The starting design is an 80-residue helical minibinder, modelled against a bacterial EVE domain-containing protein.

Target: MENYYLLKTEPSEYSYDDLEKEGRTVWNGVKNPLAQKFIKSMKPKDKVFIYHSGKEKAIVGLGEVISEPYLDENNLYVVDIKPLKRLKLLTLKEIKSITDFKDFYLVRMPRLSVMPVPENLVKLILEKSDGG

Starting binder: QSFEEFLQQVRRYYDEQGYDGPLDDEELKDYAEILQEKFGVELSDEQIQQFVEFVKEIQAEERAQRPPRFGAAYRRRRQQ

Modelled complex:
Amino acid sequence: MENYYLLKTEPSEYSYDDLEKEGRTVWNGVKNPLAQKFIKSMKPKDKVFIYHSGKEKAIVGLGEVISEPYLDENNLYVVDIKPLKRLKLLTLKEIKSITDFKDFYLVRMPRLSVMPVPENLVKLILEKSDGG
Amino acid sequence: QSFEEFLQQVRRYYDEQGYDGPLDDEELKDYAEILQEKFGVELSDEQIQQFVEFVKEIQAEERAQRPPRFGAAYRRRRQQ
Repeated sequence: MENYYLLKTEPSEYSYDDLEKEGRTVWNGVKNPLAQKFIKSMKPKDKVFIYHSGKEKAIVGLGEVISEPYLDENNLYVVDIKPLKRLKLLTLKEIKSITDFKDFYLVRMPRLSVMPVPENLVKLILEKSDGG
Repeated sequence: QSFEEFLQQVRRYYDEQGYDGPLDDEELKDYAEILQEKFGVELSDEQIQQFVEFVKEIQAEERAQRPPRFGAAYRRRRQQ
């Protein structure tokens, strides 16, 4: 059973459009110790929701982990990812309006940029963003 | 606890977590409410604004020292 994660990025720094144009990237520069723990738990074929922070504040697309976790030159764990498909935007405001998400890391830990998505929340996100 | 003690706790919390990208003003105001609950404090609207400016300075320091993410230098190294 594949796991789903959510990855935050500033779209002015690196957007889902950039990911689509490049076909793959390393997801690097994550220093938060809890986020590092989550990166270390990833494996190939796991899925990632890409969330645009900043003004957009929305889940915008789906990607896939395509490497084992590995250490970069800054001694931080990273993974490689590729894009899969764009999603209908699901905004943070919409997420906060849904009781099921009240304890989700995206709502409760704004500084966290890599987090697992519980299976029931994955289903709800896809229902709202990918036609169900 | 006093507002100054709250800001010191926030600074320590930021120092311990490392950089994962900045929060904007709106996100920082939401975060202030979360941290009020976490640390058991109540902040006035003025204190929330002071918190936002305080953390923005911390985030600017973190950003200035951050190595490039998703940059050509990193991709170039992986290709070599």

Every structure and outcome here comes from computation, so experiments could tell a different story.

The binder's first helix and following loop sit beside target Asn32 and Arg111. Acidic residues in and just before its second helix face target Lys57, Lys96 and Arg108, while binder Leu23, Tyr31 and Ile34 gather around target Pro110. A later loop places binder Phe70 against target Tyr14 and Trp27. Each step mutates the current lead, the best design so far, which to begin with is this one.

The first step is Glu27Asp + Tyr31Gln. Binder Glu27 rests against target Lys57, and Tyr31 against target Pro110 and Arg111. With both mutations, the complex is predicted to be about as stable as before, so the lead is unchanged. Asp27 forms a salt bridge with Lys57, while Gln31 keeps only the proline contact, and binder Asp20 loses its hydrogen bonds to the target backbone. Gains and losses may cancel.

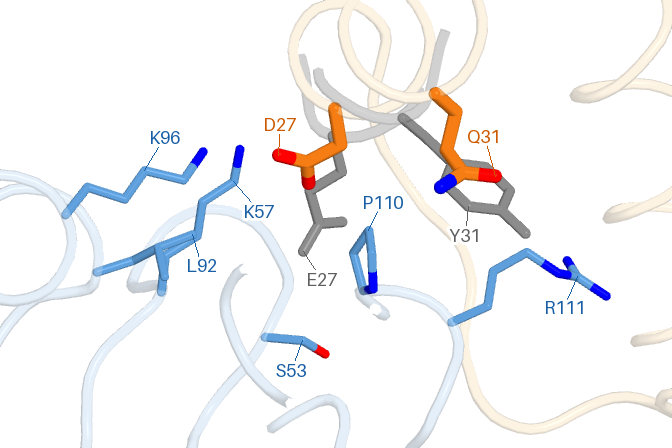
Glu27Asp + Tyr31Gln near target Lys57, Pro110 and Arg111, with old side chains gray, new ones orange and target residues blue. In every panel, a dashed line is a polar contact in that particular model; the text goes by what most predictions agree on, which may be fewer bonds.

Next comes Tyr31Val + Phe70Ser. Binder Tyr31 covers target Pro110 and Arg111; Phe70 meets target Tyr14 and Trp27, and its backbone hydrogen-bonds to target Asn28. The variant underperforms the current lead in the prediction and cannot be placed reliably. Removing both aromatic rings plausibly costs packing, though the blame cannot be divided.

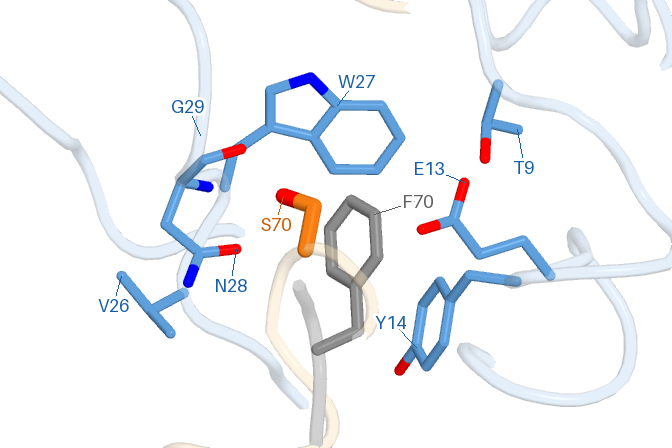
Phe70Ser, overlaid on the earlier pose, near target Tyr14, Trp27 and Asn28.

Phe70Leu + Arg77Val changes the same ring, along with a fourth-helix arginine that has no lasting contact with the target. Predicted binding is looser than the current lead's. Leu70 only grazes target Asn28, and Val77 makes no regular contact. Leucine is hydrophobic but lacks a flat face, which may matter beside the target's aromatic rings.

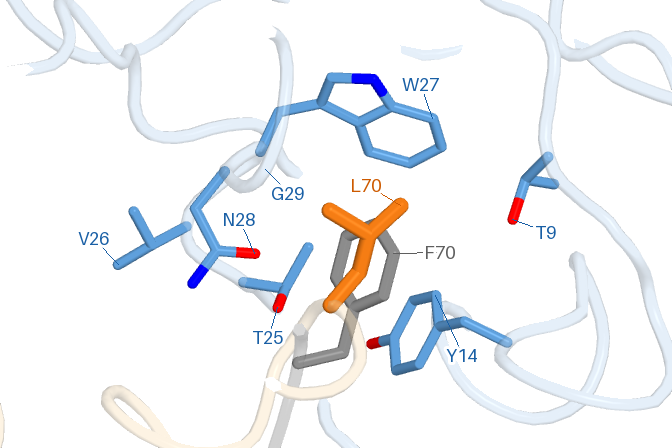
Phe70Leu near target Tyr14, Trp27 and Asn28.

Glu62Pro + Arg77His alters two binder residues that do not consistently touch the target. The variant is predicted to bind less strongly than the current lead, and its position is uncertain. Lost contacts do not explain this. Proline lacks a backbone amide hydrogen and may disrupt the third helix.

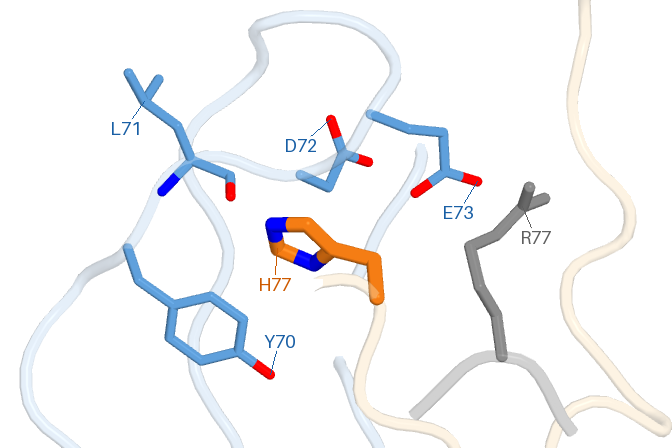
Arg77His, overlaid on the earlier pose, near target Tyr70, Leu71, Asp72 and Glu73.

Glu37His + Phe70Thr replaces the binder's salt-bridge partner for target Arg108 and its ring beside target Tyr14 and Trp27. The modelled complex is less stable, with no dependable pose. Histidine carries no negative charge and threonine offers little hydrophobic surface, so either could be responsible.

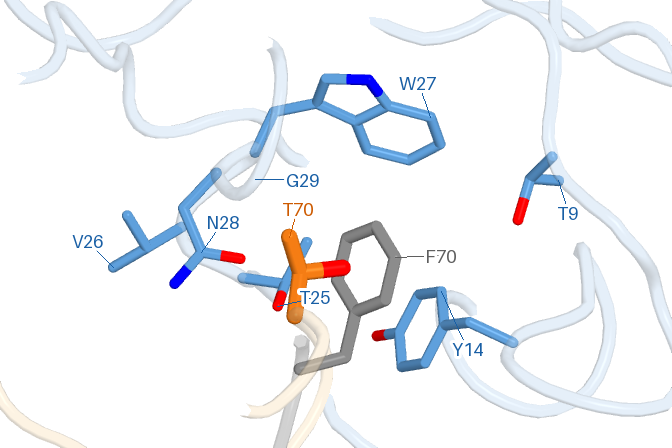
Phe70Thr near target Tyr14, Trp27 and Asn28.

In Arg66Ile + Arg78Trp, binder Arg66 starts in a salt bridge with target Glu13, and Arg78 lies near the like charge of target Arg24. Computed performance falls below the current lead's, and the placement is unresolved. Any relief from repulsion may be outweighed by the missing salt bridge or by tryptophan's bulk.

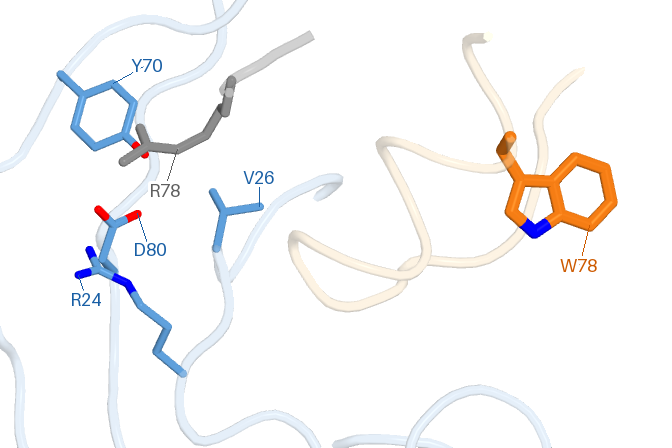
Arg78Trp, overlaid on the earlier pose, near target Arg24, Val26, Tyr70 and Asp80.

Leu23Glu + Glu37Asp changes the binder leucine against target Pro110 and the glutamate paired with target Arg108. The prediction is for far looser binding, without a trustworthy pose. A charge is probably unwelcome against proline's nonpolar ring, and the shorter aspartate may not reach the arginine.

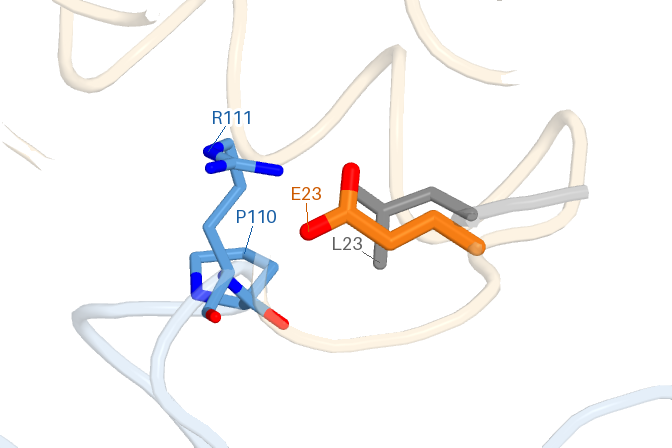
Leu23Glu near target Pro110 and Arg111.

Glu62Gln + Arg77Asn returns to two binder positions without regular target partners. This variant is expected to bind about as strongly as the current lead, which stays. Gln62 brushes target Arg111, Asn77 remains unengaged, and binder Tyr19 gains a hydrogen bond to target Glu10. Neither original side chain seems essential, consistent with proline having been the earlier problem.

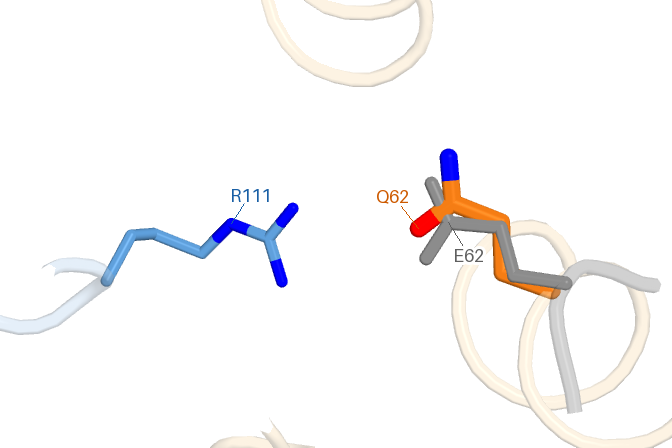
Glu62Gln near target Arg111.

Glu27Gln, on its own, changes the binder acid lying against target Lys57. The complex is predicted to be much less stable, and the binder has no well-defined placement. Glutamine is nearly the same size as glutamate but neutral. Since aspartate was tolerated in the first step, negative charge appears to matter more here than length.

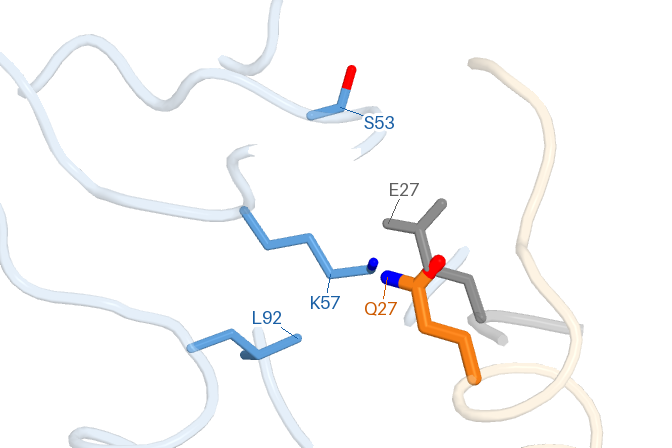
Glu27Gln near target Ser53, Lys57 and Leu92.

Tyr19Phe + Gly21Val alters the loop after the first helix, where binder Tyr19 grazes target Lys31 and Gly21 has no regular partner. The pair outperforms the current lead in the model and is carried forward. Val21 nestles against target Lys8 and Thr9, while Phe19 lightly touches target Arg111. Binder Gln17 also gains contact with target Pro33. Valine plausibly fills space that glycine left empty, but neither mutation is tested alone.

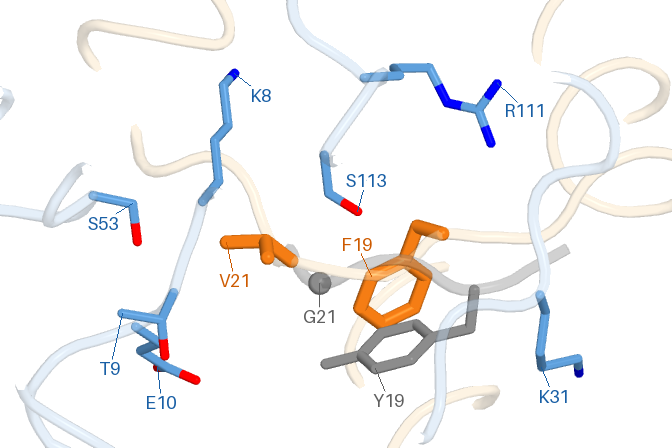
Tyr19Phe + Gly21Val near target Lys8, Thr9, Lys31 and Arg111.

Gly18Met adds a side chain where the binder backbone hydrogen-bonds to target Arg111. Predicted binding is indistinguishable from the current lead's, and the mutation is not kept. Met18 lies against target Lys31 in place of that bond. Binder Phe19 settles against target Asn32 and Arg111, but Asp20 loses contacts with target Lys31 and Ser113. The loop seems to trade one set of interactions for another.

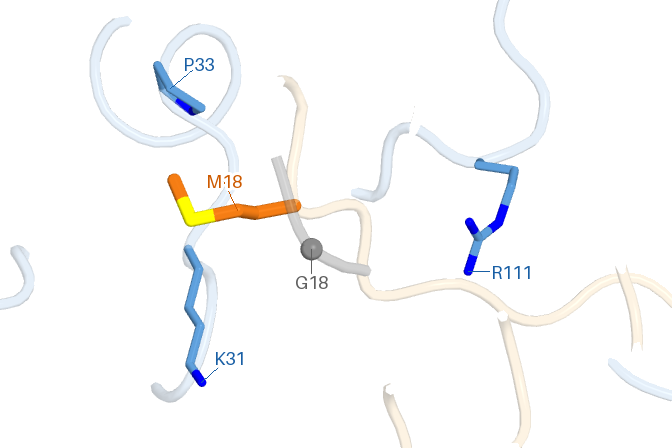
Gly18Met near target Lys31, Pro33 and Arg111.

Next is Glu37Tyr + Arg69Ile. Binder Glu37 pairs with target Arg108, while Arg69 hydrogen-bonds to the backbone of target Asn28 and lies along Asn28 and Gly29. The variant is predicted to bind far less strongly than the current lead. Tyr37 finds no lasting partner, and Ile69 retains only the Gly29 contact. Losing both polar interactions probably explains the drop.

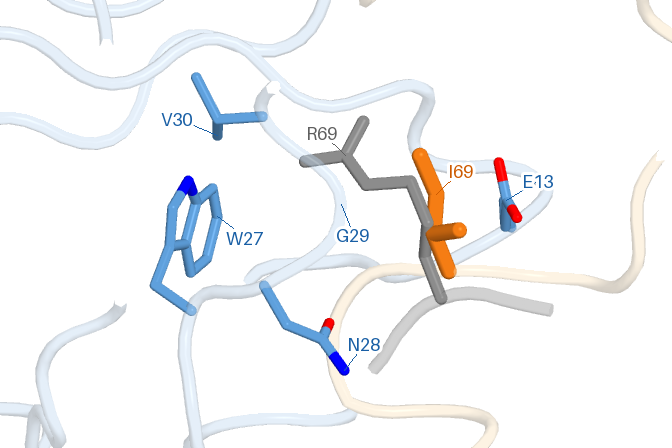
Arg69Ile near target Trp27, Asn28 and Gly29.

Phe70Ile changes only the binder ring, which in this lead touches target Glu13, Tyr14 and Trp27 while its backbone bonds to Asn28. The computed complex is less stable. Ile70 just skims Tyr14 and Asn28, and neighbouring binder Arg69 loses contact with target Gly29. This isolates a cost at position 70, suggesting that a branched aliphatic group substitutes poorly for the ring.

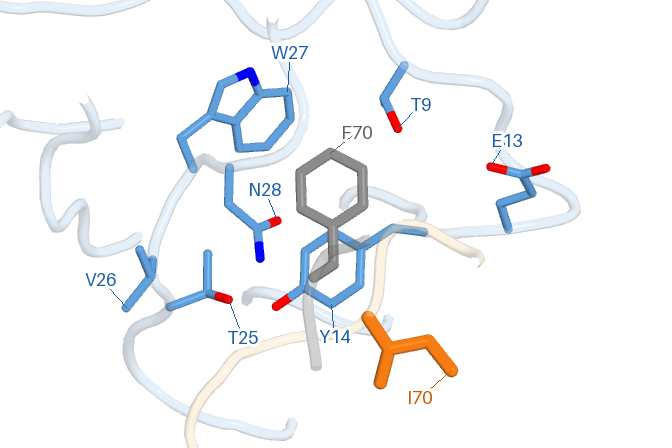
Phe70Ile near target Glu13, Tyr14, Trp27 and Asn28.

Gly18Gln + Ile48Lys changes the binder glycine bonded to target Arg111 and a third-helix isoleucine with no regular target contact. The modelled variant outperforms the current lead and replaces it. Gln18 lies against target Lys31, binder Gln17 gains a backbone hydrogen bond to target Asn32, and Phe19 reaches target Asn32 and Met109. Lys48 remains unengaged. Methionine at 18 rearranged the loop similarly without benefit, so the contacts do not explain the gain, and either mutation could deserve the credit.

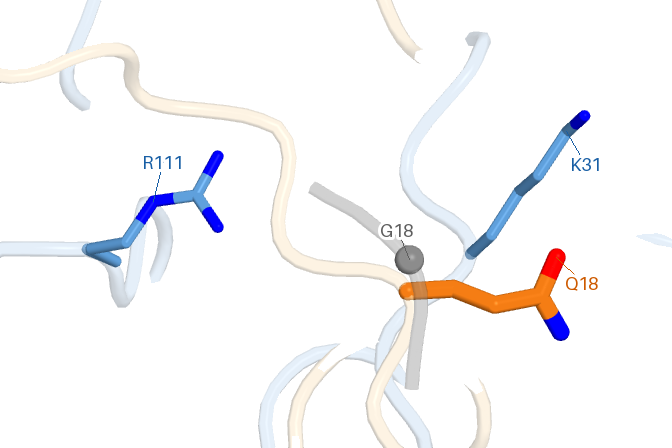
Gly18Gln near target Lys31 and Arg111.

In Gln17Met + Gln59Tyr, binder Gln17 starts out hydrogen-bonded to target Asn32 through both backbone and side chain, and Gln59 rests against target Arg111. Binding is predicted to be much looser than the current lead's. Met17 keeps only the backbone bond, while Tyr59 still touches Arg111. The lost side-chain bond is a plausible cause, although the larger tyrosine could contribute.

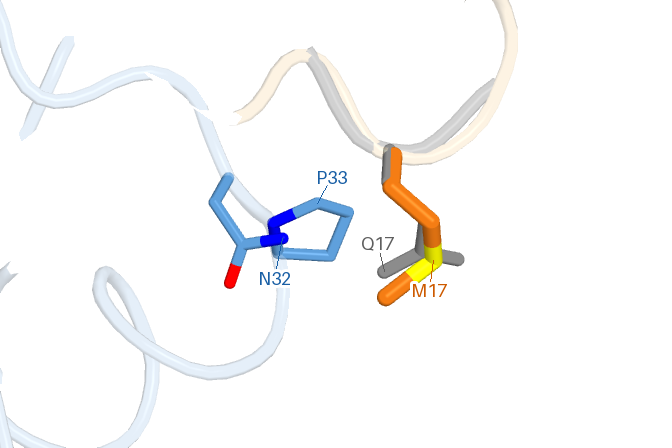
Gln17Met near target Asn32 and Pro33.

Phe19Met + Glu37Gln replaces the binder ring now lodged among target Asn32, Met109, Arg111 and Leu112, and the acid paired with target Arg108. The variant is expected to bind far less strongly than the current lead. Met19 touches only Arg111, Gln37 loses the salt bridge, and binder Val21 loses its hold on Arg111. A flexible chain may fill this site less well than a ring, but the lost charge is an equally reasonable suspect.

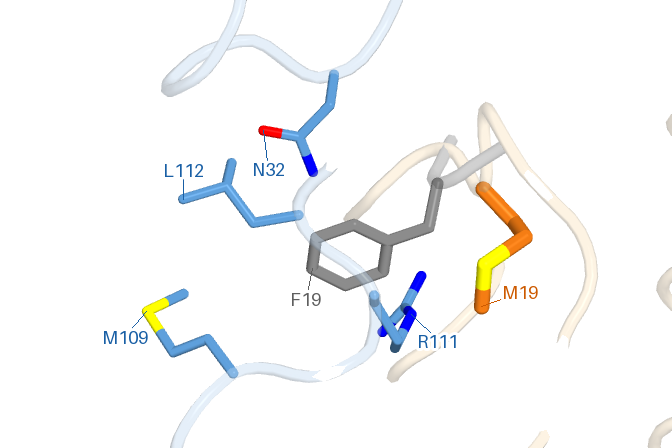
Phe19Met near target Asn32, Met109, Arg111 and Leu112.

Phe70Trp enlarges the binder ring beside target Tyr14 and Trp27. The complex is predicted to be about as stable as before, so phenylalanine stays. Trp70 makes no persistent target contact, while binder Arg75 now meets target Tyr14, and several nearby interactions disappear. Arg75 may compensate, but the contacts do not clearly explain why tryptophan is tolerated when isoleucine was not.

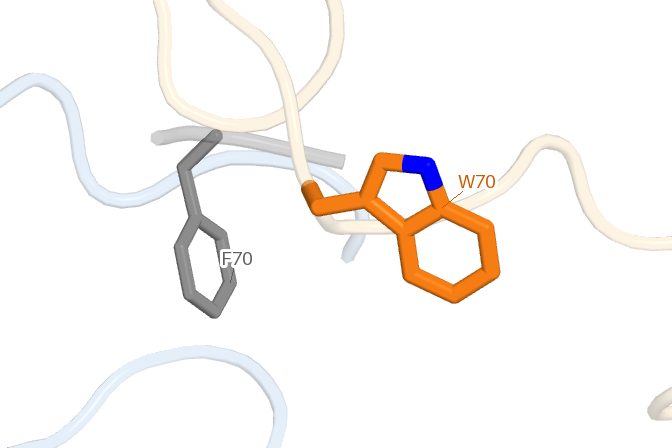
Phe70Trp, with the old binder overlaid on the new pose and no target residue close enough to draw.

Gln17Ala + Asp24Asn changes the binder's hydrogen-bond partner for target Asn32 and an acid paired with target Lys57. Predicted performance falls far below the current lead's. Ala17 keeps only the backbone bond, and Asn24 merely brushes target Gly54 and Lys55. Salt bridges from binder Asp30, Glu37 and Arg66 also vanish, suggesting that these local changes unsettle the wider interface.

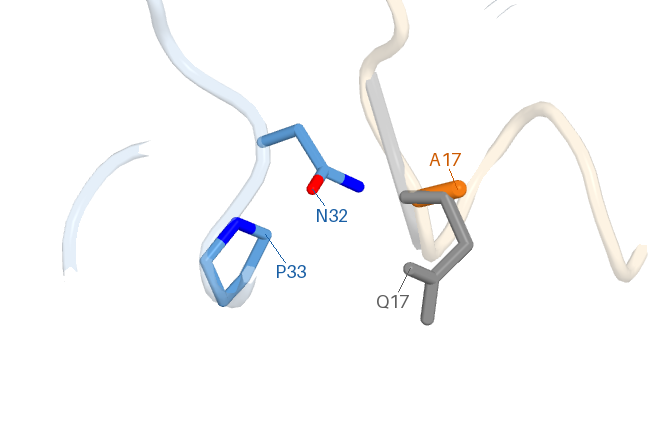
Gln17Ala near target Asn32 and Pro33.

Val55His changes a third-helix binder residue that has no regular contact with the target. Predicted binding is tighter, and the variant becomes the current lead. His55 lies against target Arg111, as does binder Tyr31, while Gln59 loses that contact. The longer, flat histidine probably reaches a surface that valine could not.

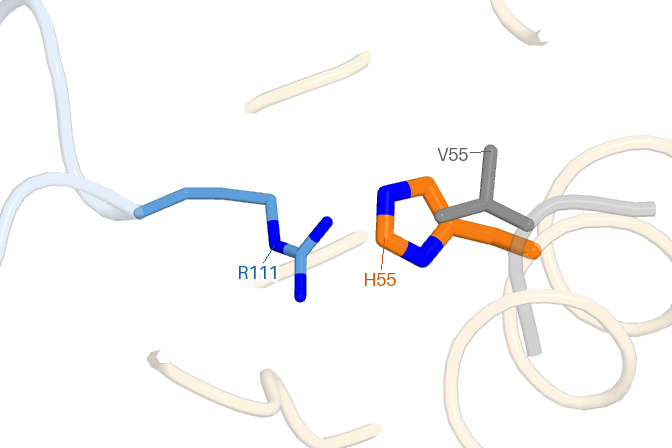
Val55His near target Arg111.

The best design overall carries Gly18Gln + Tyr19Phe + Gly21Val + Ile48Lys + Val55His. It is predicted to bind far better than the starting design, with a confidently modelled interface.

Final binder: QSFEEFLQQVRRYYDEQQFDVPLDDEELKDYAEILQEKFGVELSDEQKQQFVEFHKEIQAEERAQRPPRFGAAYRRRRQQ

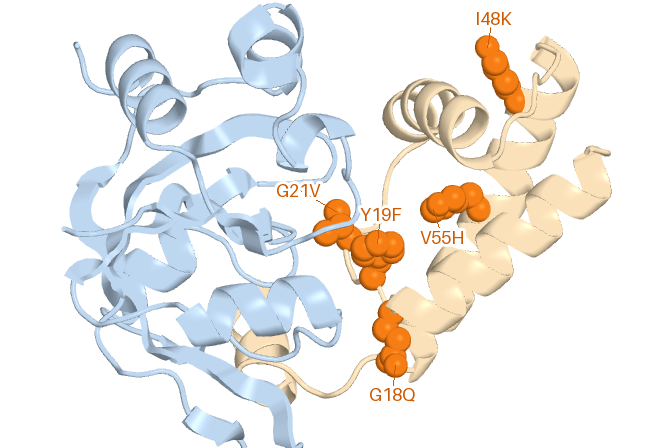
The final complex, with the target pale blue, the binder pale orange and side chains that differ from the start as orange spheres.

The predictions favor a binder that surrounds target Pro110 and Arg111 with nonpolar and ring-shaped side chains: Tyr14, Phe19, Val21, Leu23, Tyr31 and His55. Only His55 shows a benefit in isolation, and glutamine at 31 is tolerated alongside Asp27. Nearby, they favor keeping binder Gln17 to hydrogen-bond with target Asn32, and Gln18 against target Lys31.

They also favor acids facing the target's basic residues: binder 24, 26 and 27 toward Lys57, 30 toward Lys96, and 37 toward Arg108. The evidence is clearest at 27. Every replacement of Glu37 fares worse, though always with a second mutation. In the later loop, the preferred arrangement has binder Arg66 facing target Glu10 and Glu13, Arg69 bonded to target Asn28, and an aromatic residue at 70, where phenylalanine sits against target Tyr14 and Trp27.

The changes to avoid, on these predictions, are neutralizing position 27 and putting a small or aliphatic residue at 70. Paired mutations also argue, less firmly, against removing the other acids, shortening Glu37, losing the amide at 17 or the ring at 19, placing a charge at 23, and introducing proline into the third helix.